# Fitting a minibinder to ribonuclease VapC

How can a small protein grip a surface that mixes oily side chains, exposed backbone and charges of both signs? This site on ribonuclease VapC from Pseudomonadota poses that problem: covering nonpolar atoms is generally favorable, but polar groups that lose their water need new partners.

Target sequence: MIVADSSAIIAIAFGEPEAVLFQRVLAETSDCHCSAVTFTECVMVLIGKRAATPLHAVEALFDDLKVRPAVLDLEQARLASEAFVRFGKGRHPASLNLGDCFSYALAKSLNAPLLYKGNDFSHTDIVSAAATGARP

Starting binder, 70 residues: MKLSRKARKVLASSPEFRKDLTIYVRFLKRVFNNDPDKVAESLFNSGRLDKAKKRYGVTREDAKEIVEEL

Predicted complex (target, then binder):
């Protein structure tokens, strides 16, 4: 089981250099989730890049990648708030933004590694799904 | 449709790369309403073919053949 941050999904959708690695990590897991906030963030970023991007194209992309958005509830919002208190932008070198806090919260609640691009979570206690070689 | 030698080399490079191209091309087809010229142009400019362009001289026509195969 892994959690995907928006940075990994966007890298795949934009054809960034990391896309093949991230796709391999996703293909090697049978169980990948993301925050519902992550889904919305991806929609906003993809439309920002190509304004004609329809919502159903993003939905189909998530289906093709087998990334399942998790239900967003008050428990997740509370965990994401706690993540901001610990690691938030302006408070800690990790500098987590809103989307990061929800990715962090879901990964911690599932005790799962997070798939993310670059160093976005390297100053937190989150385990990277890419760095561990997340093998089946 | 018949694939060029270059397009065949791209699709045969690895199973992981072929799967990445397949997912990406499906996404682009939805974005561009299956317009094969727009999908192929976007694939060609995406960076996914950079190594093949340098190594084999993959062209926009090769990218269009890949799009139609996938």
């Amino acid at each position: 089981m892994i959690v995907a941050d928006s940075s990994a999904i966007i890298a795949i959708a934009f054809g960034e250099p990391e896309a093949v690695l991230f796709q391999r990590v996703l293909a090697e897991t049978s169980d990948c989730h993301c925050s519902a906030v992550t889904f919305t963030e991806c929609v906003m970023v993809l439309i920002g890049k190509r304004a004609a991007t329809p919502l159903h194209a993003v939905e189909a992309l998530f289906d093709d990648l087998k990334v399942r958005p998790a239900v967003l509830d008050l428990e997740q919002a509370r965990l994401a708030s706690e993540a901001f208190v610990r690691f938030g932008k302006g408070r800690h070198p990790a500098s987590l933004n809103l989307g990061d806090c929800f990715s962090y919260a879901l990964a911690k609640s599932l005790n799962a590694p997070l798939l993310y691009k670059g160093n976005d979570f390297s100053h937190t206690d989150i385990v990277s799904a890419a760095a561990t070689g997340a093998r089946p | 449709m018949k694939l060029s030698r270059k397009a065949r080399k791209v699709l045969a490079s690895s199973p992981e790369f072929r799967k990445d191209l397949t997912i990406y091309v499906r996404f682009l087809k939805r974005v561009f309403n299956n317009d094969p010229d727009k999908v192929a142009e976007s694939l060609f400019n995406s960076g996914r073919l950079d190594k093949a362009k340098k190594r084999y001289g993959v062209t926009r026509e090769d990218a269009k053949e890949i799009v139609e195969e996938l």

All structures and binding changes here are computed, and none is measured. Each mutant is made from the current lead, the best design up to that point, and compared with it.

## Mutant 1

What is the call on F to R at position 17: keep, cut or indifferent?

Indifferent; predicted binding is about flat, and the starting design remains the lead. In binder helix 2, F17 rests against target V20, which arginine only grazes. That nonpolar contact seems to contribute little.

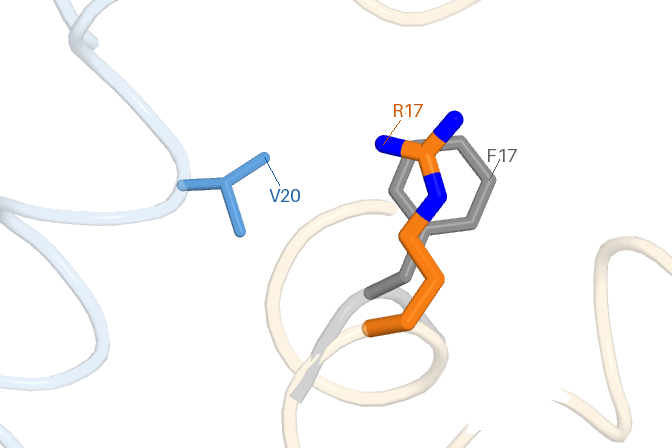
F to R at position 17 beside target V20, with the old side chain gray, the new one orange and the target blue. Throughout, dashed lines are the polar contacts of just the one model drawn; a bond that most other predictions lack is treated as absent in the text.

## Mutant 2

Were the binder to carry R to Y at position 30, how would it fare?

Likely far worse than the current lead, so arginine stays. From helix 2, R30 lies against target A57 and A60 and forms a salt bridge with D64. Tyrosine cannot supply that charge, a plausible cause, although the mutant cannot be placed reliably on the target.

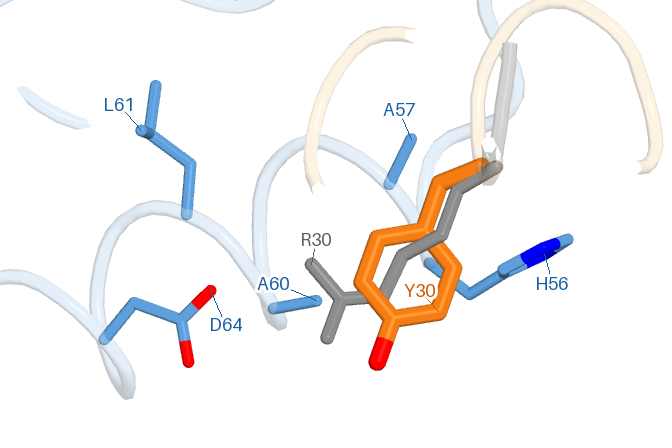
R to Y at position 30, with target A57, A60 and D64.

## Mutant 3

What does L to P at position 28 do to the interaction?

It greatly loosens the predicted interaction and is dropped. Binder L28 only brushes target R50, and the mutant has no dependable bound structure. Proline lacks the backbone hydrogen that a helix relies on, so it probably disrupts helix 2.

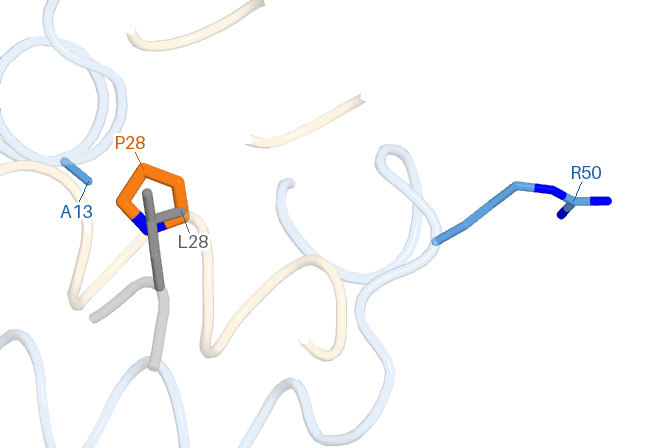
L to P at position 28, with target A13 and R50.

## Mutant 4

Does R to H at position 26 make the binder stick better?

No, computed binding is much worse, and the lead stands. R26 in binder helix 2 forms a salt bridge with target D64. Histidine is shorter and mostly uncharged at neutral pH, so it probably cannot do the same, though how this mutant sits is uncertain.

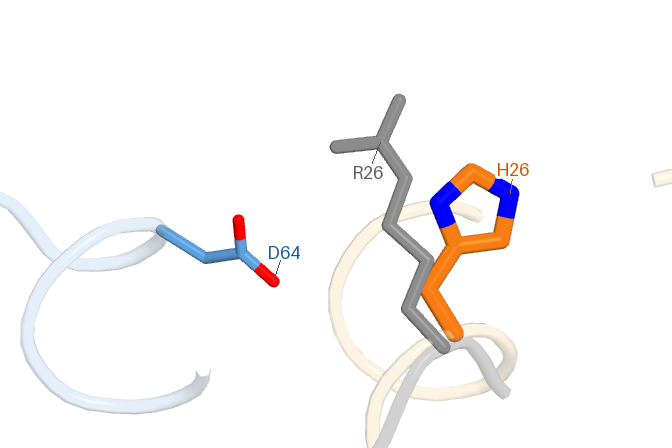
R to H at position 26, with target D64.

## Mutant 5

Does R to K at position 26 make this a weaker binder?

Not weaker, just about equivalent in the prediction, so the lead is unchanged. Lysine preserves the salt bridge to target D64, although binder I23 loses touch with that residue. Set beside histidine, this suggests that a positive charge on a long side chain is what counts.

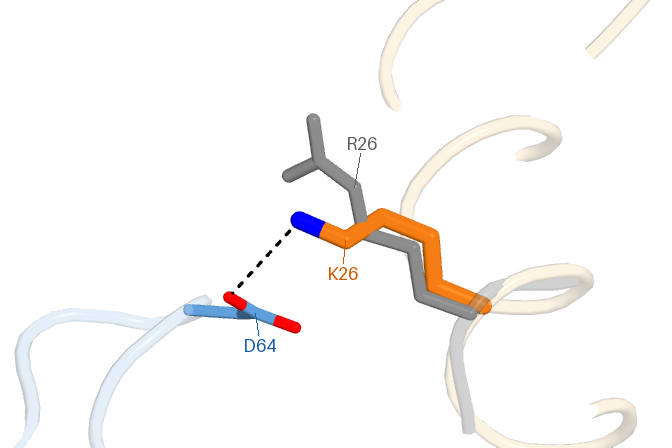
R to K at position 26, with target D64.

## Mutant 6

Is R to Q at position 30 one to keep, cut or shrug at?

Cut; modelled binding worsens. Glutamine can make hydrogen bonds but lacks the charge that binder R30 offers target D64. No trustworthy placement emerges, but two neutral replacements faring worse point toward a need for that salt bridge.

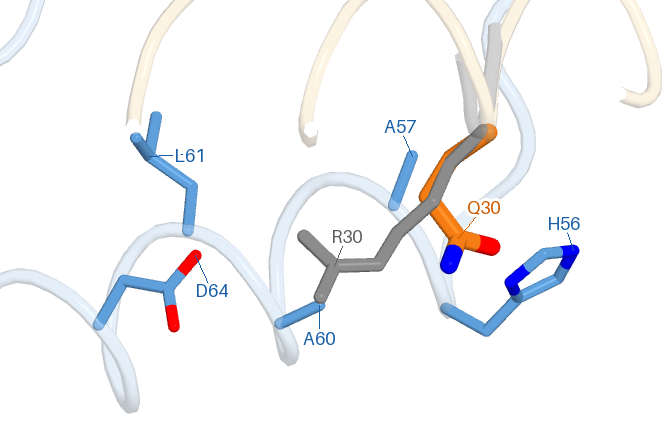
R to Q at position 30, with target A57, A60 and D64.

## Mutant 7

How would the binder fare with Y to F at position 24 and S to E at position 42?

Likely better, and this mutant becomes the current lead. In helix 2, Y24 contacts target A13, while F24, lacking the hydroxyl, also reaches F14 and G15. In helix 3, S42 hardly meets target R50, whereas E42 lies against it and forms a salt bridge. Nonpolar fit, charge pairing or both could explain the gain.

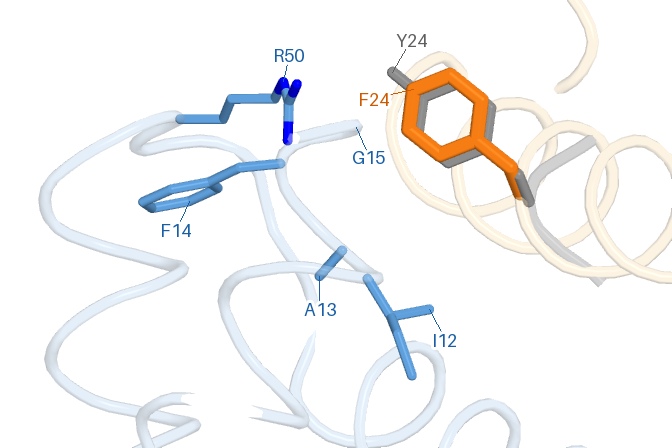
Y to F at position 24, with target A13, F14, G15 and R50.

## Mutant 8

What do F to H at position 24 and R to K at position 26 do to the interaction?

They loosen it in the model, and neither is kept. Binder H24 hydrogen-bonds to the backbone of target A13 and still meets F14, but gives up the packing against A13 and G15. Binder K26 retains the bridge to target D64. Since lysine alone makes little difference in mutant 5, the smaller, more polar ring is the likelier cause.

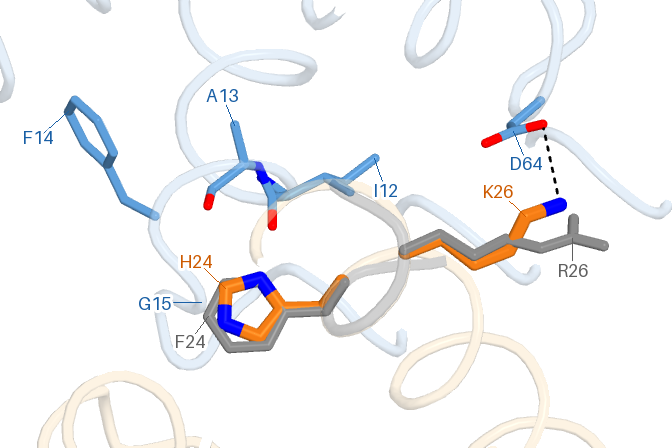
F to H at position 24 and R to K at position 26, with target A13, F14, G15 and D64.

## Mutant 9

Does D to E at position 20 help the binder hold on?

Yes, predicted binding improves, making this the current lead. In helix 2, D20 touches target V20 and Q23 and hydrogen-bonds to Q23. E20 leaves V20, stays against Q23 with a backbone hydrogen bond, and adds packing and a salt bridge with target R24. The extra carbon probably brings the charges within reach. Binder R48 also gains a hydrogen bond to Q23.

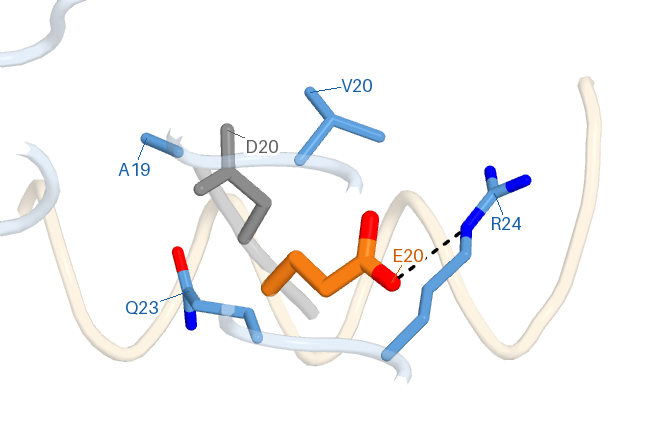
D to E at position 20, with target V20, Q23 and R24.

## Mutant 10

Is the binder weaker with R to L at position 48?

Not weaker; it is predicted to be stronger, and takes over as lead. In helix 4, R48 hydrogen-bonds to target Q23 and the I12 backbone and rests on G15. Leucine keeps only the G15 contact. Binder F17 and I23 gain packing against target V20 and Q23 respectively, while binder E42 loses its packing against target R50. Perhaps arginine's hydrogen bonds do not repay the cost of partly burying its charge.

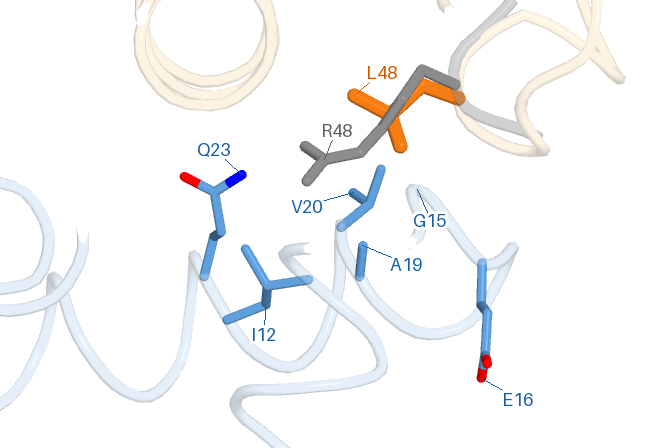
R to L at position 48, with target I12, G15 and Q23.

## Mutant 11

Keep, cut or indifferent for R to P at position 26?

Cut; computed binding worsens sharply. The salt bridge to target D64 disappears, binder P26 finds no lasting contact, and the binder sits differently. Proline probably distorts helix 2 as well as removing the charge.

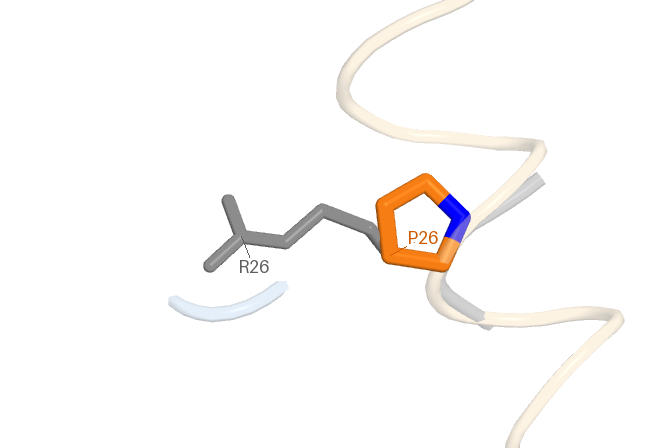
R to P at position 26, with the old binder overlaid on the new pose and no target residue near enough to draw.

## Mutant 12

How would V to F at position 31 compare with the current lead?

Likely worse, so valine stays. V31 in binder helix 2 contacts target R50. Phenylalanine instead meets target F14, L46, K49 and A51, with a backbone-to-backbone hydrogen bond to A52, and binder R30 adds contacts with target T53 and H56. However, binder F27 loses target A57, and target R50 loses its packing with binder F32 and its bridge to binder E42. The bulky ring may win its contacts by unsettling more useful ones.

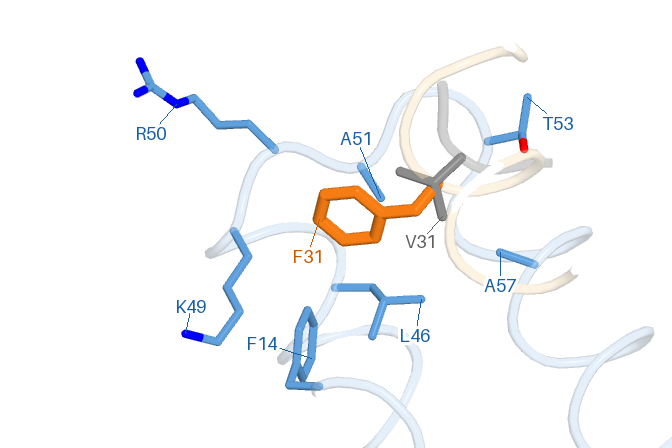
V to F at position 31, with target F14, L46, K49, R50 and A51.

## Mutant 13

What happens to the interaction with I to A at position 23 and S to R at position 46?

It is predicted to loosen greatly, and both are discarded. I23 in binder helix 2 lies against target Q23, D64 and L65, while S46, in a binder loop, meets target G15. Alanine may leave a gap, or arginine may crowd the target's loop. With two substitutions and no reliable bound model, the cause stays open.

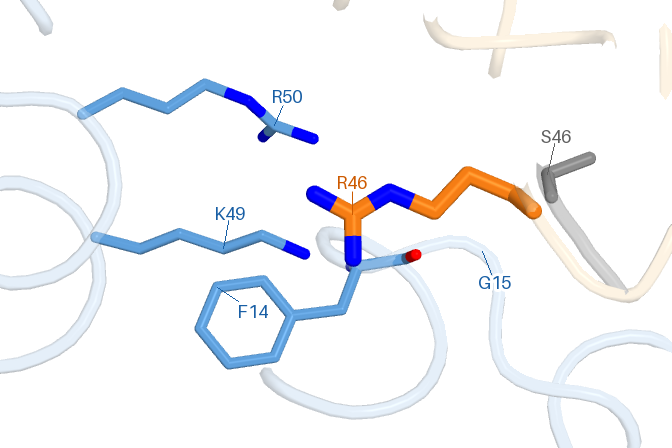
S to R at position 46, overlaid on the earlier design's pose, with target F14, G15, K49 and R50.

## Mutant 14

Do F to Y at position 27 and S to H at position 46 make the binder stick better?

No, expected binding is far worse, and the lead holds. F27 in binder helix 2 nestles among target A13, L46, A57 and L61; tyrosine loses L46. Binder H46 extends serine's contact with target G15 to F14, hydrogen-bonding to both backbones. Binder E42 regains packing on target R50, but the binder's E20 salt bridge goes, as do the F17 and I23 contacts gained in mutant 10. A hydroxyl in an oily patch could be costly, but neither substitution is tested alone.

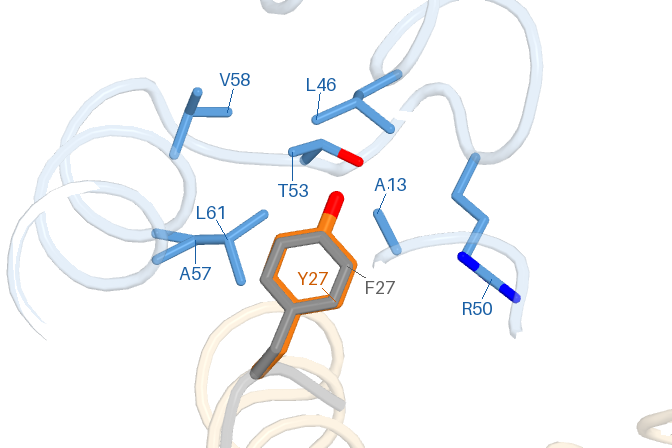
F to Y at position 27, with target A13, L46, A57 and L61.

## Mutant 15

Does E to S at position 42 weaken the binder?

No, predicted binding is roughly equivalent, and the lead keeps glutamate. Serine gives up the salt bridge to target R50, while binder F27 and V31 lose target L46 and R50 respectively. The bridge appears dispensable here, hinting that binder F24 supplies the gain in mutant 7.

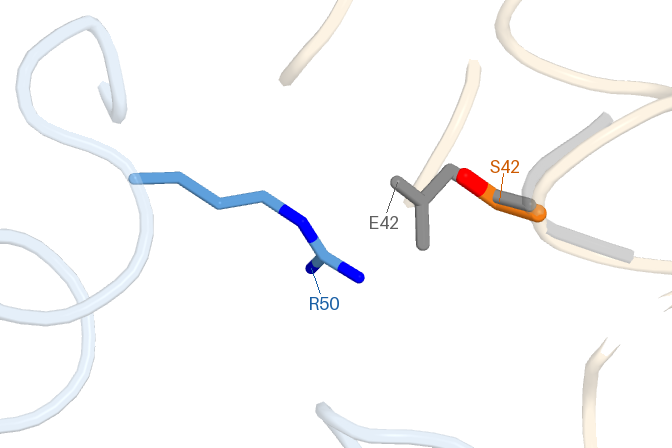
E to S at position 42, with target R50.

## Mutant 16

What is the verdict on G to A at position 47: keep, cut or indifferent?

Keep; modelled binding improves, and this becomes the current lead. In binder helix 4, alanine preserves glycine's backbone-to-backbone hydrogen bond with target G15 and adds packing against E16 and P17. Its methyl group probably fills a small space and may also steady the helix.

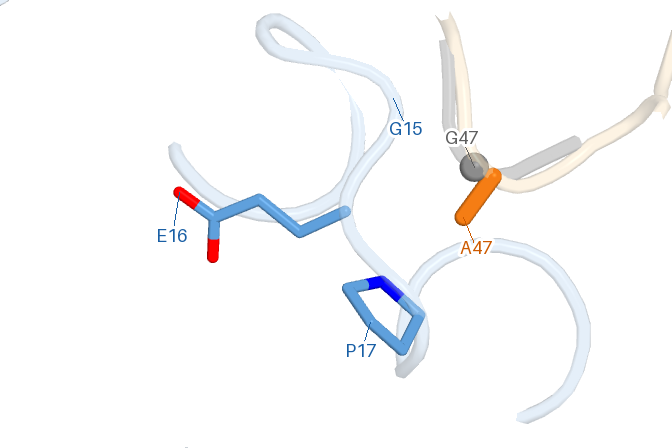
G to A at position 47, with target G15, E16 and P17.

## Mutant 17

Were the binder to carry K to R at position 19, how would it fare?

Likely on par with the current lead, which stays. K19 in binder helix 2 just skims target Q23, and arginine skims Q23 and A27. Exchanging positive side chains at the rim seems to matter little.

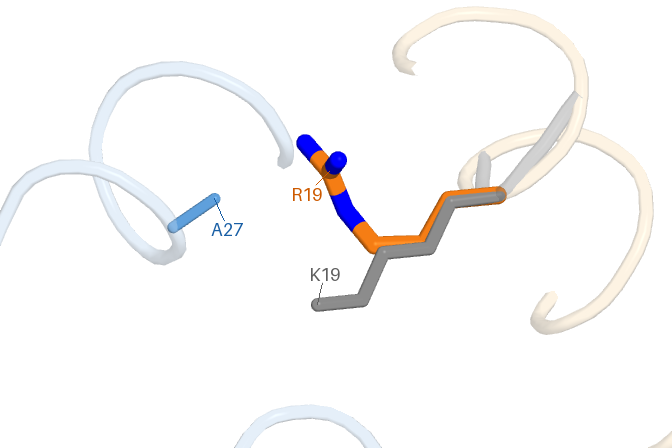
K to R at position 19, with target A27.

## Which design comes out best?

Mutant 16 does, with a confidently modelled interface and far better predicted binding than the start. It carries D to E at position 20, Y to F at position 24, S to E at position 42, G to A at position 47 and R to L at position 48.

Final sequence: MKLSRKARKVLASSPEFRKELTIFVRFLKRVFNNDPDKVAEELFNSALLDKAKKRYGVTREDAKEIVEEL

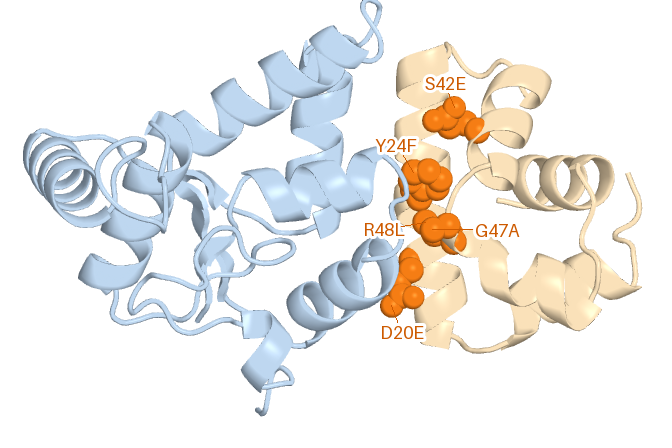
The whole final complex, with the target pale blue, the binder pale orange and side chains that differ from the start as orange spheres.

## What does this target want from a binder?

The predictions favor a nonpolar face on helix 2, flanked by matched charges. Binder I23 covers target L65, binder F24 meets target F14 and G15, and binder F27 fills the patch around target L46 and L61, though evidence for these three comes from paired substitutions. At one end, glutamate at position 20 reaches target R24. Toward the other, target D64 favors arginine at position 30 and arginine or lysine at position 26, although only R30 shows that bridge in the final model.

Against the target's G15 to P17 loop, the predictions favor alanine at binder position 47 and leucine at 48. Binder positions 17, 19 and 42 tolerate the alternatives tried.

The modelled results argue against proline in helix 2, loss of positive charge at binder position 26 or 30, a bulky ring at 31 and, probably, a polar ring at 24. Extra contacts alone do not promise better predicted binding, so each is best weighed against what it displaces.